Client: The target is gliding motility protein GldC, with this sequence: MSSKKSTIQVNVETDENNIPENLTWSAQDGGVENEEAKAVMLSLWDHHNQETLRIDLWTKDMPMDEMKKFFHQTLVTMSDTYYRATNDEKMTETMKDFCDYFAEKLDLKKE

The starting design is a 90-residue minibinder: NDPESEPHKRYAGIAFSLVKGDETLFEFSKRVDDDNDDDSVISIVHDGKTVKYSLAEKGKAKAHLLAIYAATENETIKRAIRISLQLFFN

The predicted pose of the binder on its target:
């Protein structure tokens, strides 16, 4: 038995205007149950249509400065994933250079 | 007297985007200031055009999504609109 199904679940609690108030997620095989998050980014590849569907959610209490940090860290880790998926060293380096530029322009590298 | 410099200012939001290559085929987004509904924006992108509605105009935004749904032959745009209607208008 080499594989089985696993579920990753994101739960969205909204107000009367359907704005996220609380986000939780679970990954039962990893021991995560109803852990809170203030922002979620999903990217879904439809190979049939060659299209990406993105779902981005963030809650009422997500600070703007944390949203900027979230984007920076997301870009950095996407660069790493791109490398793992393609072995494309040159484009990965270019992506990392942009990540440094992003962080510098938004003043995210202050200690 | 500059509250806009506060690092803890917050905006809640949602966005759905359907992208092919470097083209956005469809987008629905809703953003609200946590203290002021008048700054809230619903945005629909389709066919290279962006139309914005205030939160008070959500009925017009819904009608706009329904009109796109009725007119388009693109099944992935139809699916994105169904998701947007289900999650964000009911």
């Amino acid at each position: 038995m080499s594989s089985k199904k696993s579920t990753i679940q994101v739960n969205v609690e909204t107000d009367e205007n359907n704005i996220p108030e609380n986000l939780t997620w679970s990954a039962q095989d990893g021991g995560v149950e109803n852990e809170e998050a203030k922002a979620v980014m999903l990217s879904l590849w439809d190979h049939h249509n060659q299209e990406t569907l993105r779902i981005d959610l963030w809650t009422k209490d997500m600070p703007m400065d944390e949203m900027k940090k979230f984007f920076h860290q997301t870009l950095v880790t996407m660069s790493d994933t791109y490398y793992r998926a393609t072995n494309d060293e040159k484009m990965t380096e270019t992506m990392k250079d942009f990540c440094d530029y992003f962080a510098e322009k938004l003043d995210l590298k202050k200690e | 007297n500059d509250p806009e410099s506060e690092p803890h200012k917050r905006y809640a939001g949602i966005a759905f985007s359907l992208v092919k290559g470097d083209e956005t085929l469809f987008e629905f987004s809703k953003r609200v200031d946590d203290d002021n509904d008048d700054d809230s924006v619903i945005s629909i992108v389709h066919d290279g055009k962006t139309v914005k509605y205030s939160l008070a105009e959500k009925g017009k935004a819904k009608a706009h999504l329904l009109a796109i749904y009725a007119a388009t032959e693109n099944e992935t745009i139809k699916r994105a609109i169904r998701i947007s209607l289900q999650l964000f208008f009911n």

Where does it sit?

Consultant: The binder's first strand pairs with the target strand running from Gln50 to Trp58. Binder Gly13, Ala15, Ser17 and Val19 form backbone hydrogen bonds with target Trp58, Asp56, Arg54 and Thr52, respectively. At one end, binder Arg10 lies against the target loop from Asp61 to Pro63. At the other, binder Leu18, Lys20, Leu25 and Thr76 gather around target Glu51, while binder Arg79 forms a salt bridge with target Asp46. Alongside, the binder's second strand meets a target loop bearing Asn17 and Ile19.

All structures and binding effects here come from a predictive model, not from experiments. Each step modifies the template, meaning the best design so far.

Client: What does Gly13Val do?

Consultant: It ranks about level with the starting design, which remains the template. Valine rests against target Trp58, but the backbone hydrogen bond that glycine makes there is lost. The two effects may cancel.

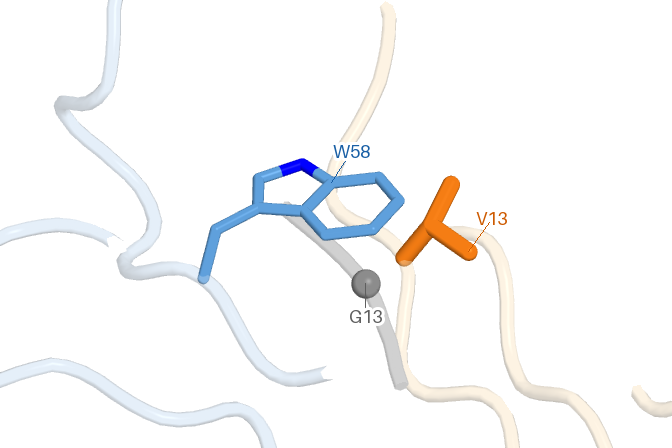
Gly13Val beside target Trp58, with the old side chain in gray, the new one in orange and target residues in blue. Dashes in these pictures mark polar contacts in a single prediction; the text follows the consensus of the predictions, so the two can differ.

Client: And Leu18His, further along that strand?

Consultant: It ranks worse. Leucine packs against target Glu51 and Leu53, whereas the histidine cannot be placed reliably. A polar ring may be a poor replacement for that hydrophobic packing.

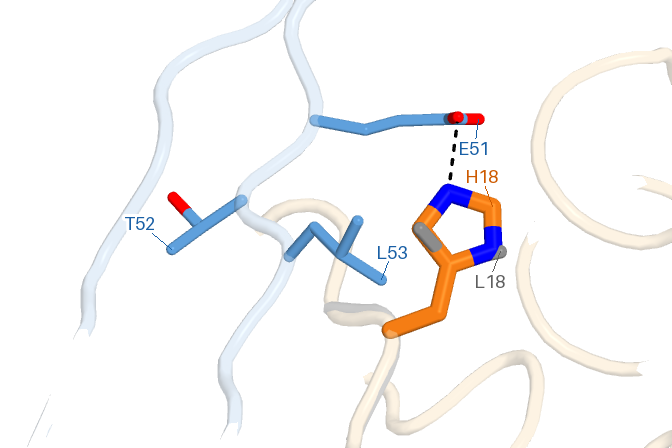
Leu18His with target Glu51, Thr52 and Leu53.

Client: How does Lys9Ile/Lys20His fare?

Consultant: It comes out behind. In the template, binder Lys9 grazes target Met64, and Lys20 hydrogen-bonds to the backbone of target Asn49 while lying along Gln50 and Glu51. Both replacements have uncertain positions, and neither can be blamed individually.

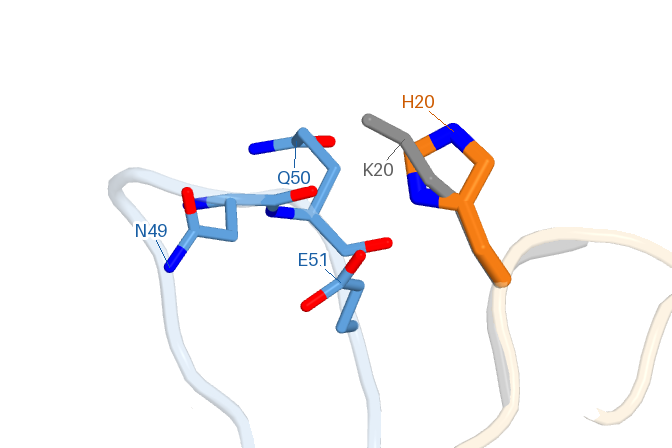
Lys20His with target Asn49, Gln50 and Glu51.

Client: What about Lys30Leu/Asp34Met?

Consultant: This pair ranks far better and becomes the template. On the second strand, Leu30 gives up lysine's hydrogen bond to the target Asn17 backbone and only brushes Ile19. In the following loop, Met34 packs against target Lys60, where aspartate has no stable contact; methionine plausibly suits the hydrocarbon part of that lysine. Binder Pro7 also gains a backbone bond with target Asp65, and binder Phe88 meets target Asn18. Either substitution could be responsible.

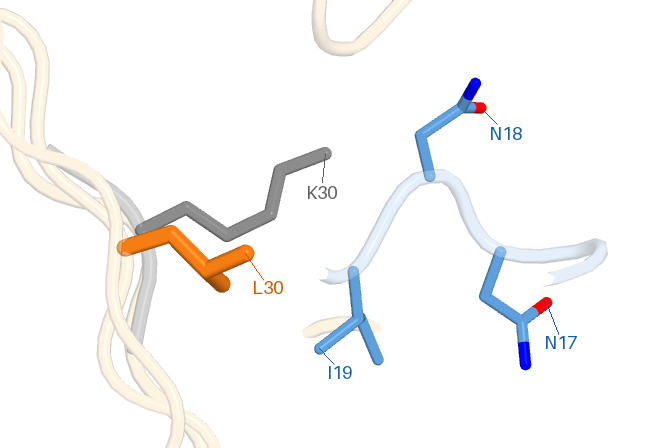
Lys30Leu with target Asn17, Asn18 and Ile19.

Client: What happens with Asn74Lys?

Consultant: It is predicted to bind more tightly and is carried forward. The loop asparagine hardly reaches target Glu51, but the longer, positive lysine forms a salt bridge with it. That seems to outweigh losing the backbone bond between binder Pro7 and target Asp65.

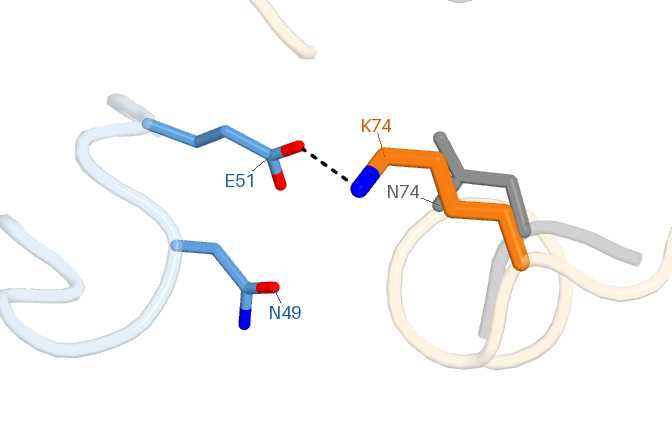
Asn74Lys with target Asn49 and Glu51.

Client: And Gly13Leu/Leu18Ile?

Consultant: That step scores far below the template. Leu13 keeps the backbone bond to target Trp58 and adds packing, while Ile18 still touches target Glu51 and Leu53. Elsewhere, binder Leu87 gains a hydrogen bond to target Asn18, but binder Arg79 loses its salt bridge with target Asp46. That loss may contribute, though the local contacts do not explain so large a drop.

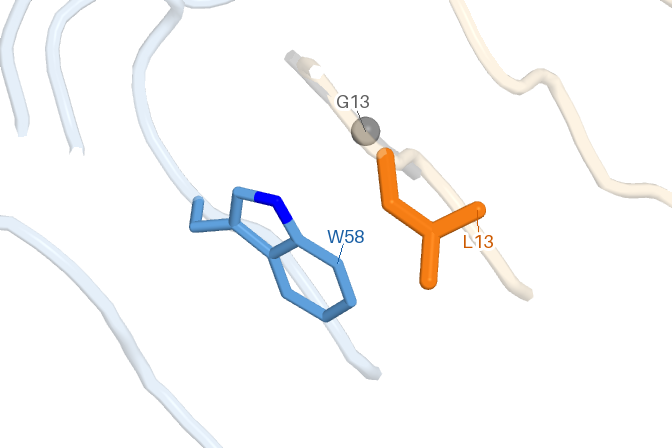
Gly13Leu beside target Trp58.

Client: How about His8Asn/Tyr11Phe?

Consultant: The ranking hardly moves, so the template stays. Loop position 8 has no lasting target contact with either residue. Phe11 bonds through its backbone to target Trp58 and packs on Met64, where tyrosine only skims target Trp58 and Thr59, yet this brings no evident benefit.

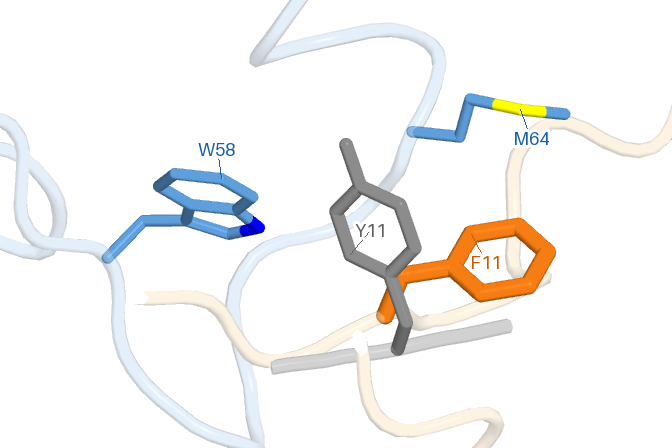
Tyr11Phe with target Trp58 and Met64.

Client: What does Ser17Gln change?

Consultant: It comes out about even and is not kept. Both residues pair with target Arg54 through the backbone, which probably makes the side chain less important at this strand position.

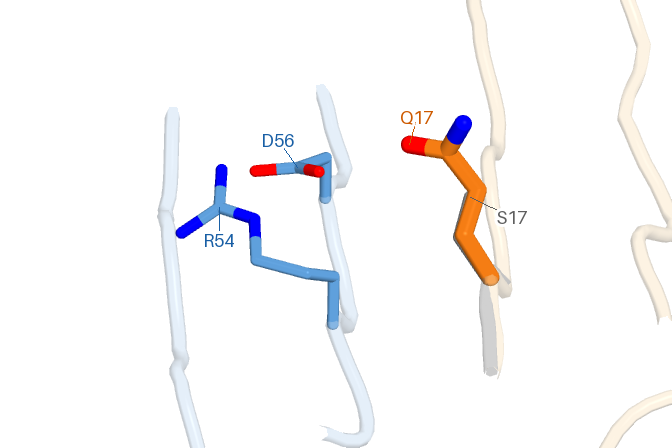
Ser17Gln with target Arg54 and Asp56.

Client: And Val32Ala, on the second strand?

Consultant: It comes out ahead and joins the template. Alanine still contacts target Ile19, while binder Arg10 gains packing on target Pro63 and binder Lys58 hydrogen-bonds to the target Asn17 backbone. The smaller side chain may let neighboring parts settle more comfortably. The Lys58 bond also appears with Ser17Gln, so it is unlikely to be the whole explanation.

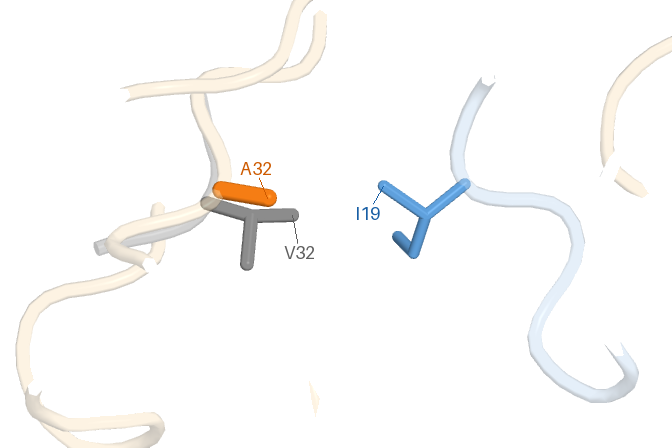
Val32Ala beside target Ile19.

Client: Where does Lys9Arg/Phe88His land?

Consultant: Below the template. Arg9 lacks the backbone bond that Lys9 now makes with target Met64, and neighboring Arg10 slips off target Pro63. In the second helix, His88 retains packing on target Asn18 and adds a bond to its backbone. The loop losses may outweigh that addition, but the two substitutions are not tested separately.

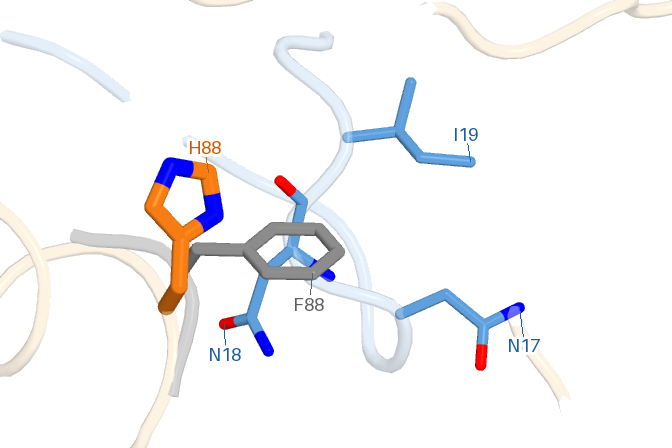
Phe88His with target Asn17, Asn18 and Ile19.

Client: What about Arg10Tyr/Tyr11Phe?

Consultant: It roughly ties, leaving the template in place. Tyr10 covers target Met62 as well as the Asp61 and Pro63 that arginine touches. Phe11 keeps the backbone bond to target Trp58 and adds contact with Met64. Broader contact does not necessarily raise predicted affinity.

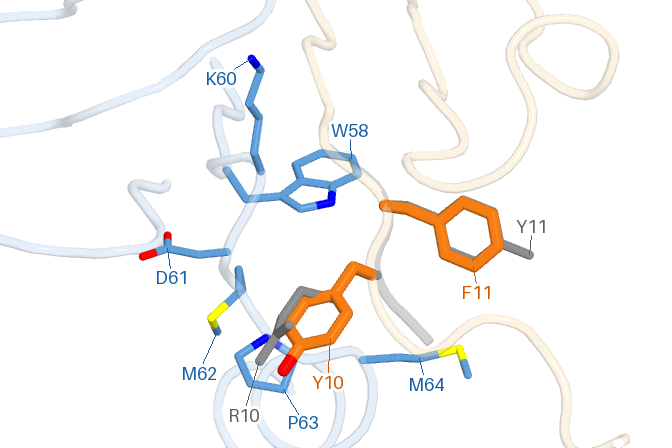
Arg10Tyr/Tyr11Phe with target Trp58 and Lys60 through Met64.

Client: How does Ala15Glu do?

Consultant: It is predicted to bind more weakly. The strand's backbone bond to target Asp56 survives, but glutamate brings its negative charge close to that aspartate. Repulsion is the likely cost.

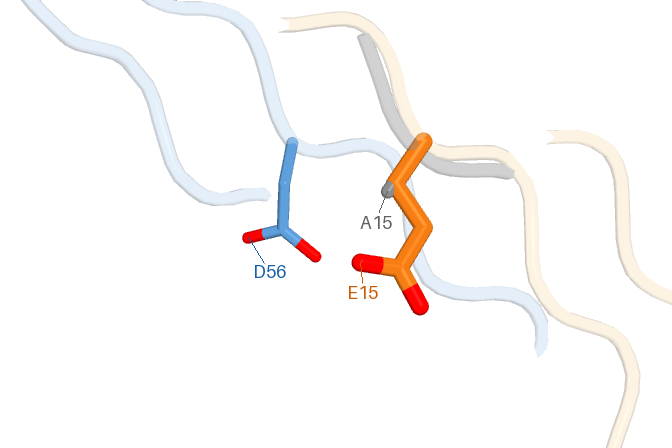
Ala15Glu beside target Asp56.

Client: And Lys74Tyr?

Consultant: It ranks worse. The salt bridge to target Glu51 disappears, and tyrosine finds no consistent partner. Binder Arg10 and Leu87 also lose contact with target Pro63 and Val12, respectively. Together with Asn74Lys, this supports a role for positive charge here.

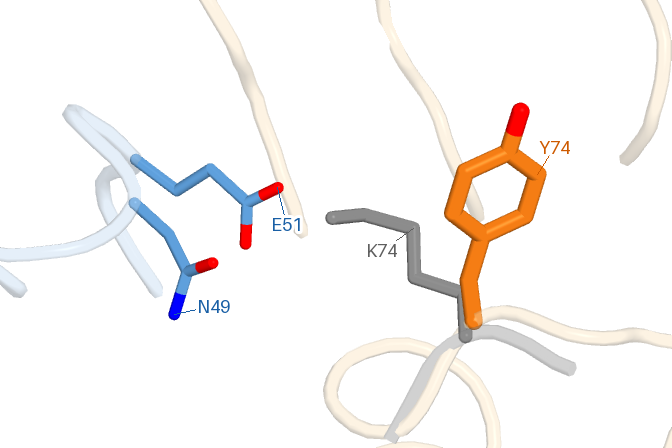
Lys74Tyr with target Asn49 and Glu51.

Client: What comes of Ala15Arg/Glu57Asp?

Consultant: It scores about the same and is not adopted. Arg15 keeps the backbone bond and adds a salt bridge to target Asp56, but it also approaches the positive target Arg54, so attraction and repulsion may offset each other. Binder loop position 57 makes no sustained contact either way.

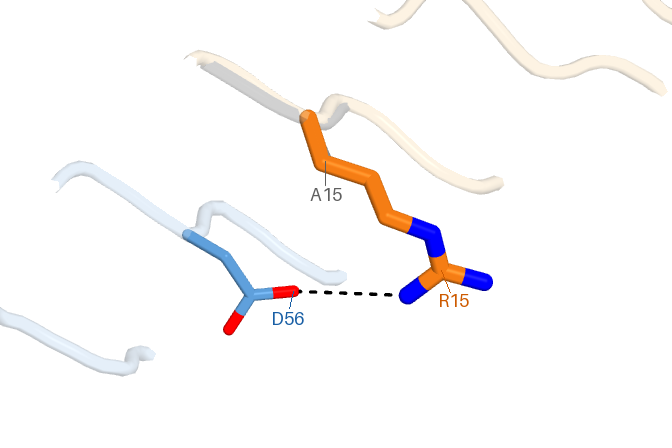
Ala15Arg beside target Asp56.

Client: And Arg10Ile/Met34Gln?

Consultant: That pair comes out behind. Ile10 touches the target from Lys60 through Pro63, more broadly than arginine, but binder Lys9 loses its backbone bond to target Met64. Gln34 merely grazes target Lys60, whereas methionine packs against both Lys60 and Ile19. Losing that hydrophobic contact is a plausible cause, though this step does not isolate it.

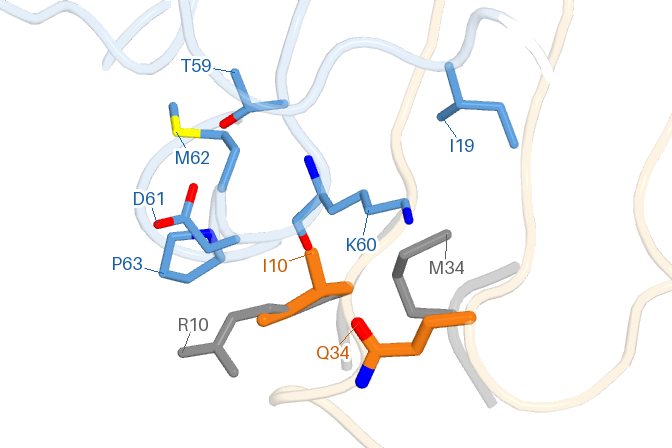
Arg10Ile/Met34Gln with target Ile19 and Thr59 through Pro63.

Client: What does Phe16Asp do in the first strand?

Consultant: It ranks about level, so the template holds. Phenylalanine packs on target Ile55, while aspartate makes only glancing contact with Leu53, Arg54 and Ile55. Binder Ile83 and Leu87, in the second helix, now reach target Ile55 and Leu57, perhaps compensating for the missing ring.

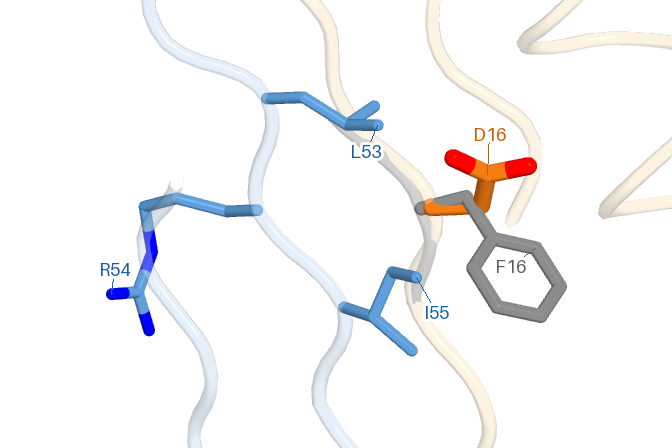
Phe16Asp with target Leu53, Arg54 and Ile55.

Client: How about Phe89Ser?

Consultant: It scores below the template. This loop residue goes from brushing target Asn18 to hydrogen-bonding with it through the binder backbone. Despite some added packing elsewhere, binder Lys9 and Lys58 lose their bonds to target Met64 and Asn17. The phenylalanine may support the binder's own shape, but the contacts leave the cause unclear.

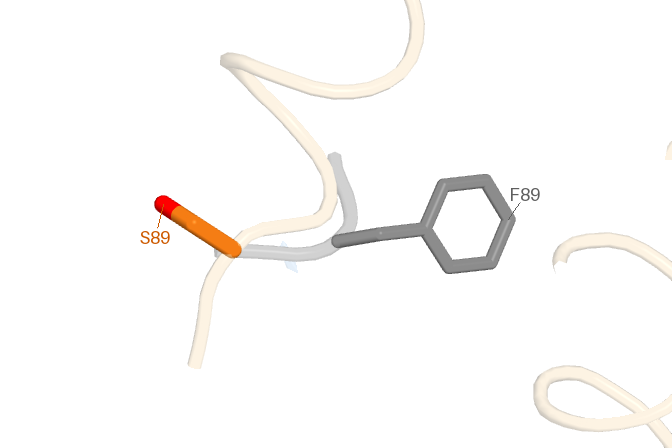
Phe89Ser, with no target residue near enough to be drawn.

Client: What happens with Arg10Tyr/Phe16Val?

Consultant: It ranks better and becomes the template. Tyr10 again adds target Met62 to its contacts with Asp61 and Pro63. Val16 only skims target Leu53 and Arg54, and binder Ile83 takes over the packing on target Ile55. Binder Tyr11 also meets target Met64, and the binder Asn90 backbone bonds to target Asn18. Valine favors strands and may leave room for the helix, although its contribution is not isolated.

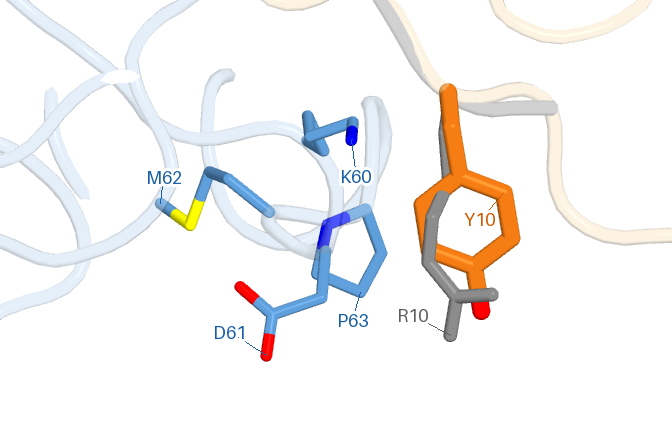
Arg10Tyr with target Lys60, Asp61, Met62 and Pro63.

Client: And Tyr10Arg/Asp33Asn?

Consultant: Predicted binding is essentially unchanged, and the template stays. Arginine gives up tyrosine's packing on target Asp61 through Pro63 and just grazes Lys60. Position 33, on the binder's second strand, has no stable target contact before or after. This suggests that tyrosine is dispensable and that Val16 may matter more in the preceding step.

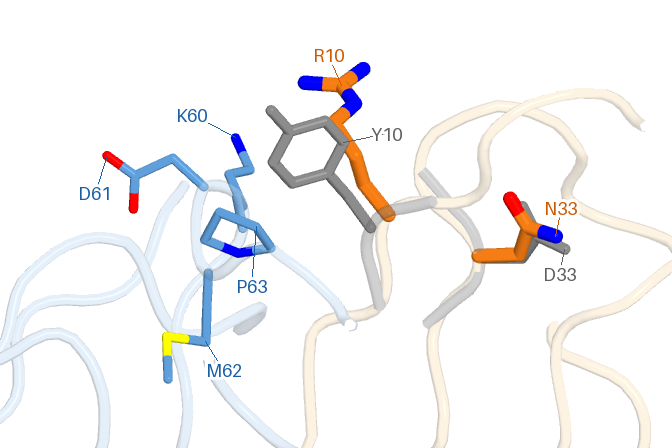
Tyr10Arg/Asp33Asn with target Lys60 through Pro63.

Client: Which design is best overall?

Consultant: The one carrying Arg10Tyr/Phe16Val/Lys30Leu/Val32Ala/Asp34Met/Asn74Lys. It ranks far better than the start, and its interface is predicted with confidence. Its sequence is: NDPESEPHKYYAGIAVSLVKGDETLFEFSLRADMDNDDDSVISIVHDGKTVKYSLAEKGKAKAHLLAIYAATEKETIKRAIRISLQLFFN

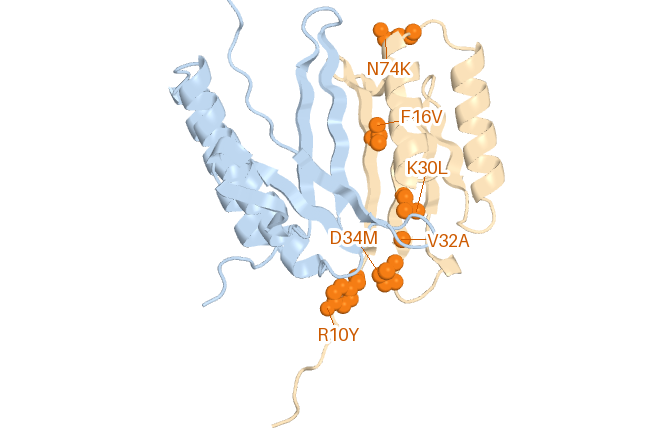
The whole final complex, with the target in pale blue, the binder in pale orange and side chains that differ from the start as orange spheres.

Client: So what does this target want from a binder?

Consultant: The predictions favor a strand paired with target Thr52 through Trp58, held by the backbone of binder positions 13, 15, 17 and 19. Small residues suffice at 13, 15 and 17. Hydrophobic side chains back up that pairing: binder Ile14 and Leu87 on target Leu57, Leu18 on target Leu53, and Ile83 on target Ile55, with no need for a ring at binder position 16.

Near the target's acidic Glu51 and Asp46, they favor long, positive side chains, namely binder Lys74 and Arg79, with the direct evidence at 74. Beside target Ile19, they prefer alanine to valine at binder position 32. The hydrophobic pair Leu30 and Met34 gives the largest predicted gain, with methionine reaching target Lys60. Binder position 10 accepts tyrosine or arginine.

In the binder, the predictions argue against histidine at 18, a negative charge at 15, and replacing Lys74 with tyrosine or Phe89 with serine. Gly13Leu/Leu18Ile is the combination most strongly disfavored. Lys9, Lys20, Met34 and Phe88 also look worth preserving, though the evidence for each comes only from paired substitutions.